# Designing a minibinder for a Bacteroidales DUF2591 protein

A glycine, the residue with no side chain, sits between a tyrosine and an isoleucine where a loop enters a strand in this DUF2591 domain-containing protein from Bacteroidales. A 64-residue minibinder is modelled against that spot.

Target: MNKEVLSISQMEHLQELGLDTSKASCYIWEAEGKEYLYWGKCEDANGIPTFTLPDILELLPKEICGNEITIYHHRNYWSIYYYGIYSVENKSLIDAAYEMLCCCAENGDIKERK

Starting binder: NIKEKAEEILKKVIEEKTVEVKLTQEEVKAVEELAEEFSKETGIRVVYVTNRKTGIVKFSVRED

Every structure and binding effect here comes from prediction, and none from a laboratory test. Each design applies swaps to the incumbent, the best binder so far. Swaps are always in the binder, and residues numbered above 64 always belong to the target.

## The Tyr83 loop and the Glu89 flank

Problem: Gln25, in the binder's second helix, hydrogen-bonds to the Tyr83 backbone and rests against Gly84. True or false: Q25I and the incumbent are predicted to bind about equally.

Solution: False; the variant is predicted to bind worse. Ile25 touches Cys65 and Gly84, and Lys29 gains a hydrogen bond to Asn67. In this background, these may not repay the lost backbone bond.

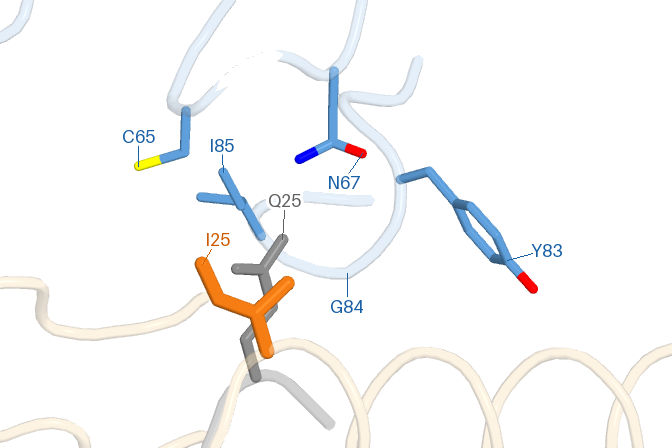
Q25I near Tyr83 and Gly84, with the old side chain gray, the new one orange and target residues blue. The close-ups each come from a single predicted structure, whose polar contacts are dashed; the text follows the consensus of the predictions, so the two can differ.

Problem: Q25I now comes with N51D, at a second-strand position that grazes Asn107. Which is predicted to bind more strongly, variant or incumbent?

Solution: The incumbent. Ile25 and Lys29 repeat their new contacts, while Asp51 still only grazes Asn107, apparently offering no rescue.

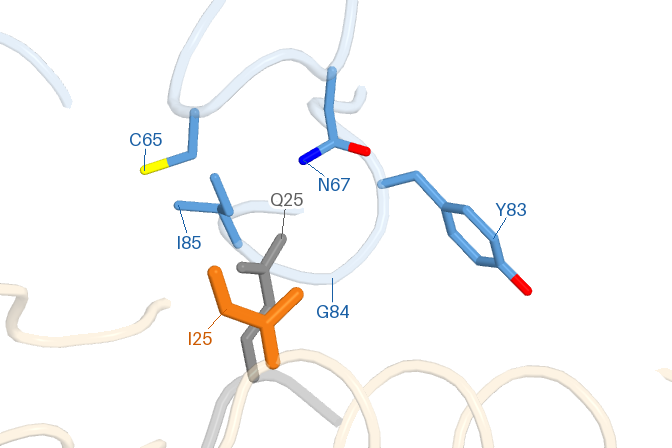
Q25I beside Cys65, Tyr83 and Gly84.

Problem: Arg45, on the second strand, lies against Tyr77 and salt-bridges Glu89, though near the like-charged Arg75. Arg62, on the third, also touches Glu89. Should R45A with R62K be avoided?

Solution: Yes, predicted binding drops. Ala45 hardly reaches Glu89, while Lys62 bonds to its backbone and salt-bridges Glu99. Losing Arg45's contacts is a plausible cause, but neither swap is isolated.

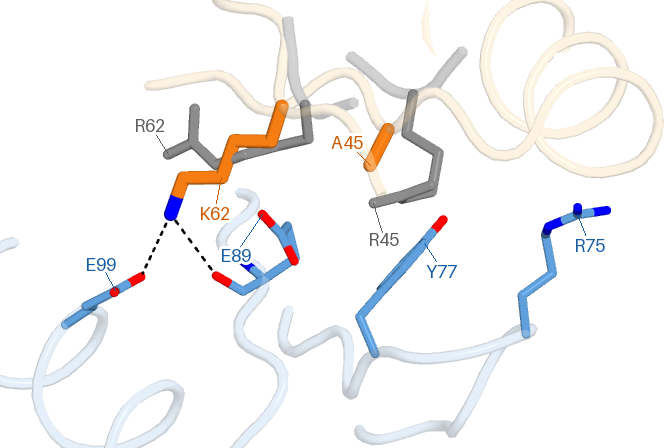
R45A and R62K among Tyr77, Glu89 and Glu99.

Problem: Your budget covers only predicted improvements. Does E33D, shortening a helix residue that hydrogen-bonds to Tyr83, qualify?

Solution: It qualifies; predicted binding rises, making this the incumbent. Asp33 keeps the bond, and its shorter side chain may sacrifice less freedom in forming it.

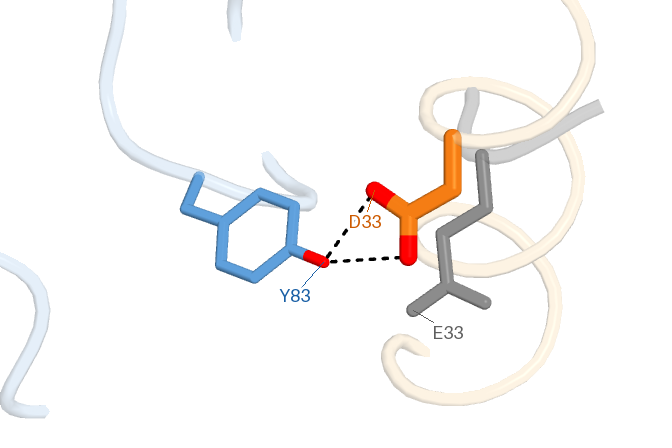
E33D beside Tyr83.

## The strand edge and its neighbours

Problem: Thr50, on the second strand, lies against Ile85 and bonds to its backbone through both main chain and hydroxyl. True or false: T50V leaves predicted binding about equal.

Solution: True, so the incumbent stays. The similarly shaped Val50 keeps the main-chain bond and packing, suggesting that the hydroxyl is dispensable.

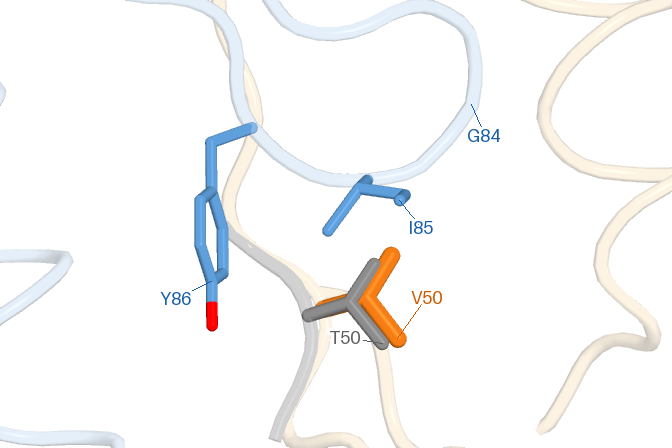
T50V beside Ile85 and Tyr86.

Problem: K3E changes a first-helix residue with no stable target contact, while Q25I again removes the bond to Tyr83's backbone. How does the pair rank against the incumbent?

Solution: The variant appears stronger in the prediction, and both swaps carry forward. Ile25 touches Cys65 and Gly84, Lys29 leaves Gly84 and bonds to Asn67, and Glu3 stays clear of the target. Contacts do not explain the reversal for Q25I; Glu3, the inherited Asp33 or both may matter.

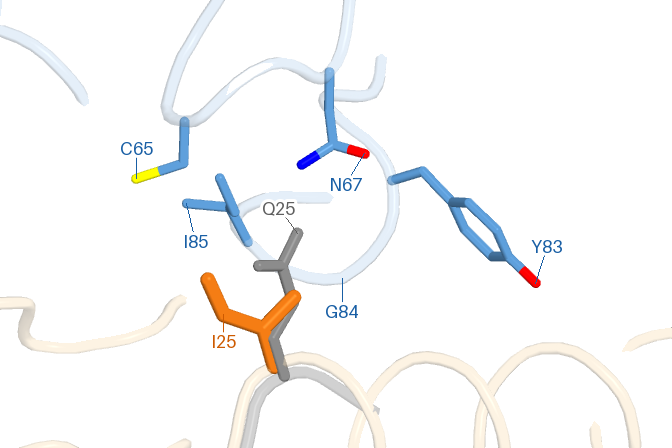
Q25I near Cys65, Asn67 and Gly84.

Problem: Val49, on the second strand, nestles against Tyr86 and Cys103. Should V49Q be avoided?

Solution: Here, yes: predicted binding falls sharply, and no reliable complex emerges. A polar amide may suit this hydrophobic patch poorly, at least in this background.

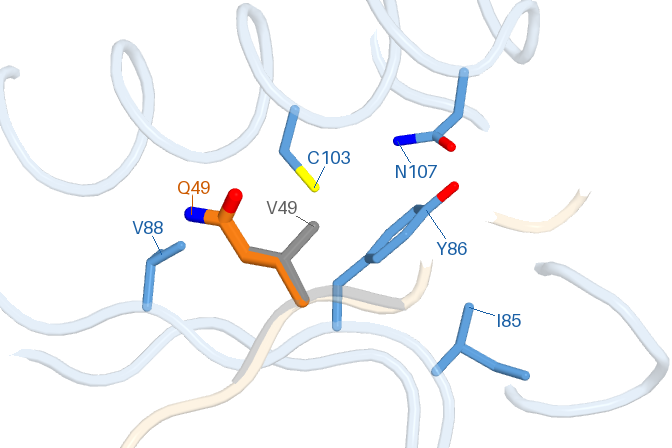
V49Q near Tyr86 and Cys103.

Problem: Helix residue Val28 covers Gly84, and Arg62 touches Glu89. Does V28T with R62K earn a place in a budget for predicted gains?

Solution: No; predicted binding plunges. Both new residues keep those contacts, although Ile25 shifts from Gly84 to Ile85. Burying a hydroxyl against glycine could be costly, but the swaps are not separated.

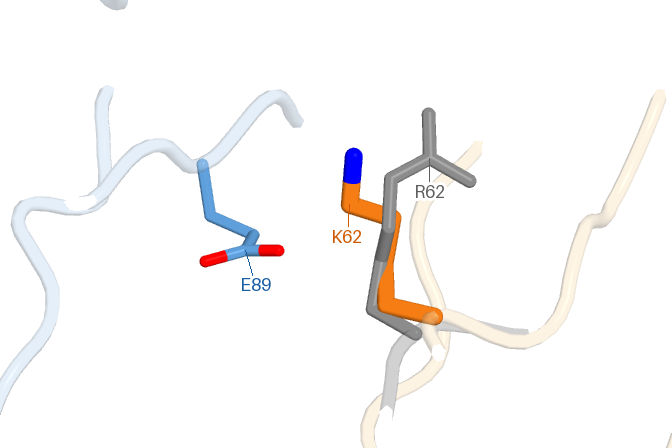
R62K beside Glu89.

Problem: S39L enlarges a helix residue that just brushes Arg75, and R62K again alters a Glu89 contact. True or false: predicted binding stays about equal.

Solution: False; it is far worse. With no dependable placement of the binder, contacts cannot show which swap is responsible.

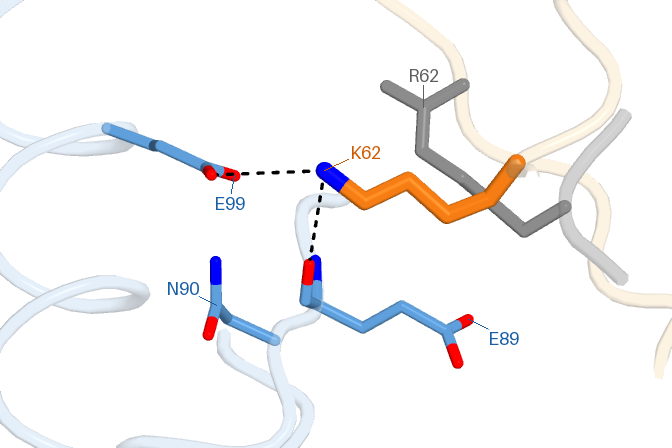
R62K near Glu89 and Glu99.

Problem: V49Q, at the Tyr86 and Cys103 patch, joins R62K, beside Glu89. Does the prediction favor variant or incumbent?

Solution: The incumbent, by a wide margin. The variant has no trustworthy docking, as with V49Q alone, so this reveals little about Lys62.

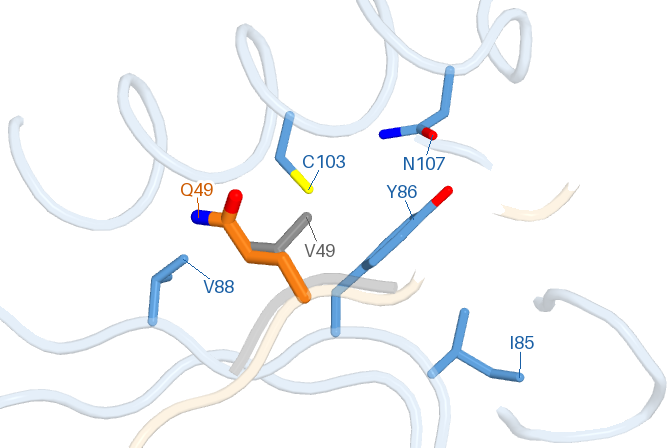
V49Q beside Tyr86, Val88 and Cys103.

## Around Ile85 and Tyr86

Problem: T50L removes the hydroxyl bonded to Ile85's backbone. D64Q changes the binder's last residue, which currently hydrogen-bonds to Tyr77. Should the pair be avoided?

Solution: No, it boosts predicted binding and becomes the incumbent. Leu50 keeps the main-chain bond and packing at Ile85, while Gln64 has no lasting contact. Ile25 reaches Ile85, and Arg52 gains Cys65 while giving up packing against the target's Ile64, Tyr86 and Asp109. Leucine may cover Ile85 better than threonine or valine, though this design changes two positions.

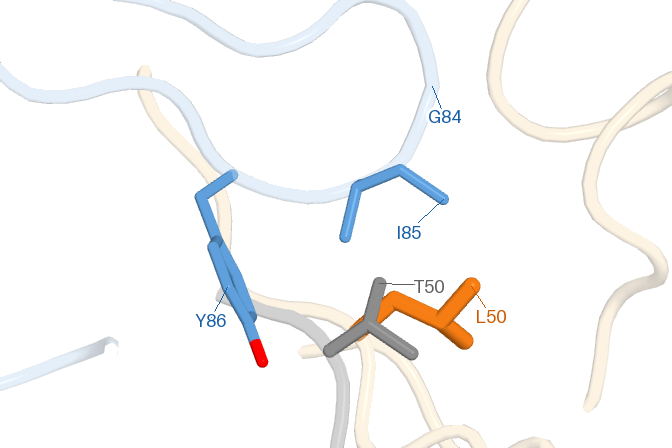
T50L beside Gly84, Ile85 and Tyr86.

Problem: V49Q again replaces the valine against Tyr86 and Cys103, now with Q64D at the binder's free tail. Does this qualify as a predicted improvement?

Solution: It does not; predicted binding is flat, and the incumbent stays. Gln49 now fits against both residues, Asp64 bonds to Tyr77, and Arg62 bonds to Glu89's backbone. Neighbouring Leu50 may steady the strand enough to tolerate glutamine.

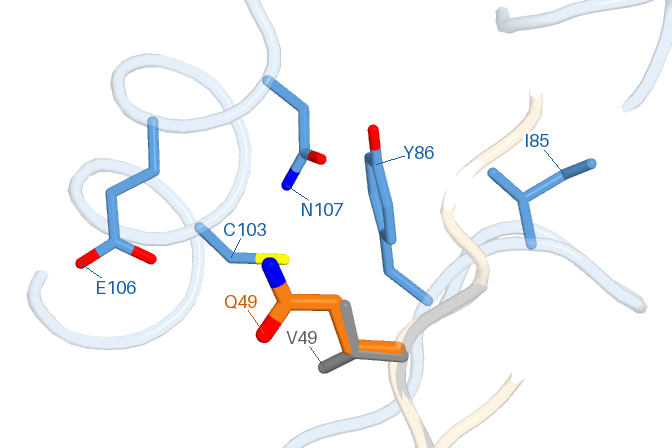
V49Q near Tyr86, Cys103 and Asn107.

Problem: V28T alters the contact with Gly84, and L50T the contact with Ile85. True or false: variant and incumbent are predicted to bind about equally.

Solution: False; the variant is predicted to be much weaker. Thr28 still touches Gly84, Thr50 restores the hydroxyl bond, and Arg52 moves from Cys65 toward Tyr86. Either loss of hydrophobic surface could contribute.

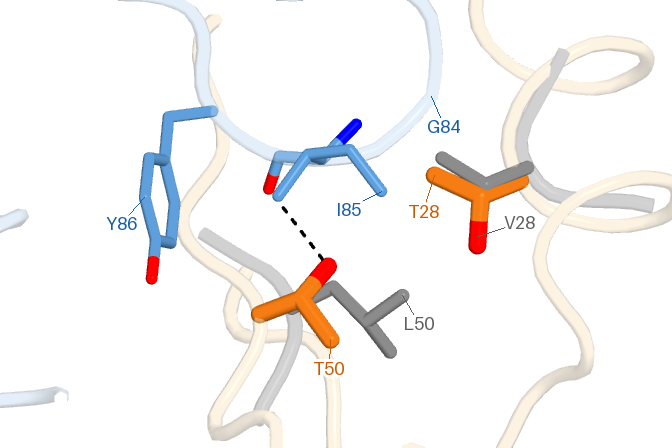
L50T and V28T around Gly84 and Ile85.

Problem: L50T alone replaces the leucine against Ile85. How does it rank against the incumbent?

Solution: The incumbent is predicted to bind far more strongly. Thr50 adds its hydrogen bond, and Arg52 again leaves Cys65. This isolates position 50, where leucine's larger nonpolar surface seems worth more than the bond.

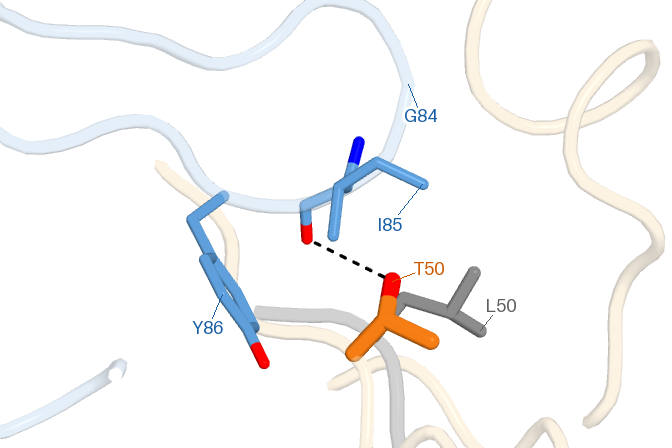
L50T beside Ile85 and Tyr86.

## The rim of the site

Problem: Helix residue Lys29 bonds to Asn67 and lies along Tyr83, while strand residue Val46 skims Ser87. Should K29W with V46T be avoided?

Solution: Yes, predicted binding drops steeply, with no convincing bound arrangement. Tryptophan may crowd the loop, but Thr46 could also contribute.

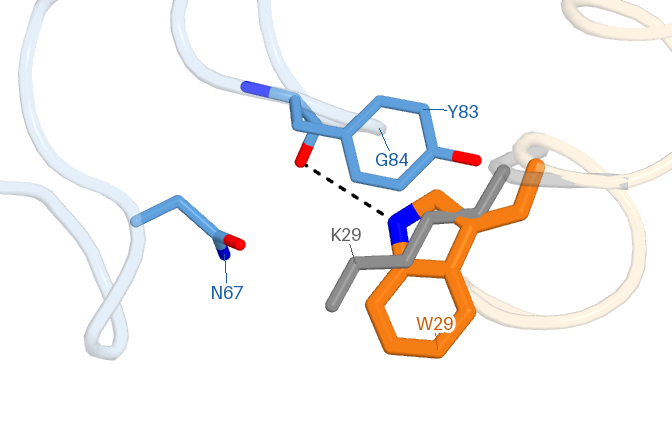
K29W near Asn67 and Tyr83.

Problem: The binder's Gln64 holds no steady target contact. Does Q64D alone deserve the budget for predicted improvements?

Solution: No; predicted binding is about level, and Gln64 stays. Asp64 merely grazes Lys91. This supports crediting Leu50 for the earlier paired gain.

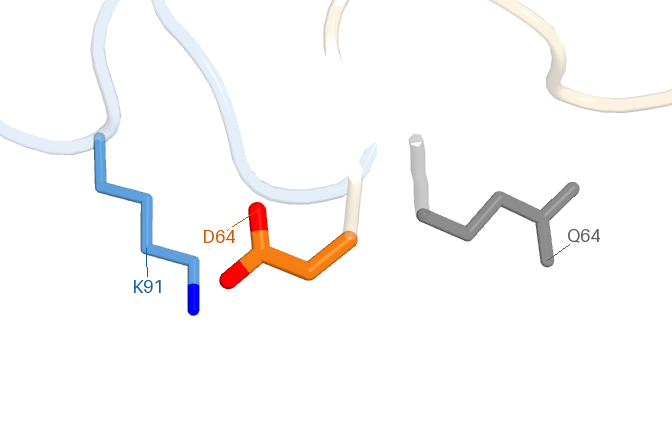
Q64D near Lys91.

Problem: K29W replaces the lysine contacting Asn67 and Tyr83, and D33V the aspartate bonded to and resting against Tyr83. True or false: predicted binding is about equal.

Solution: False; it is far worse, and the binder's position is uncertain. Losing both polar contacts may be responsible, though neither swap is tested alone.

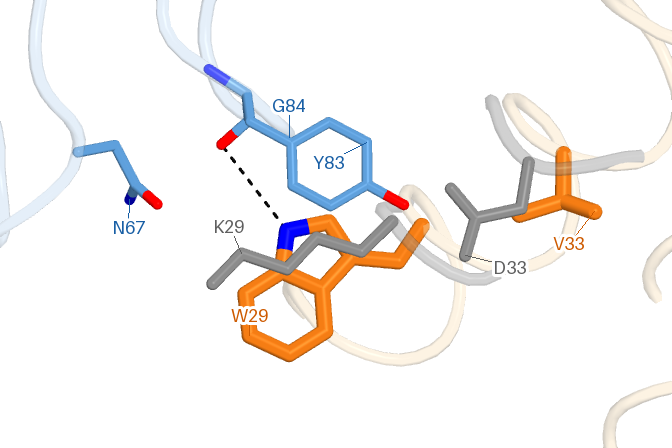
K29W and D33V around Asn67 and Tyr83.

## What the target wants

The best design carries K3E, Q25I, E33D, T50L and D64Q. It is predicted to bind far better than the start, with a confidently modelled interface.

Final binder: NIEEKAEEILKKVIEEKTVEVKLTIEEVKAVEDLAEEFSKETGIRVVYVLNRKTGIVKFSVREQ

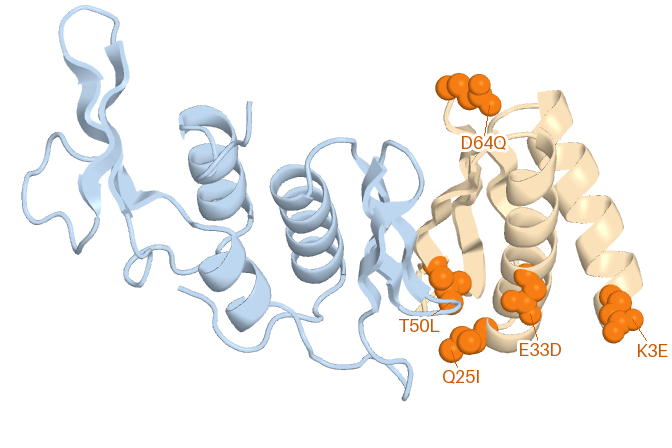
The final complex, with the target pale blue, the binder pale orange and side chains changed from the start as orange spheres.

The predictions favor a binder strand paired with the target's edge, with Tyr48 bonded to the backbones of Gly84 and Ser87, and Leu50 to that of Ile85. Position 50 has the clearest preference, for a large hydrophobic side chain over threonine. Val47 lies along Ser87 to Glu89, and valine is the safer choice at 49, where glutamine is tolerated in only one background.

On the helix, the predictions favor a short acid at 33 for Tyr83, and retain Lys29 for Asn67 and nonpolar Val28 over Gly84. Ile25 depends on context. Arg45 and Arg52 supply salt bridges to Glu89 and Asp109, while the binder's tail tolerates glutamine or aspartate.

The predictions argue against returning threonine to position 50. Designs containing R45A, R62K, V28T, K29W, D33V, S39L or V46T also rank lower, but those swaps appear only in combinations, so their individual costs remain uncertain.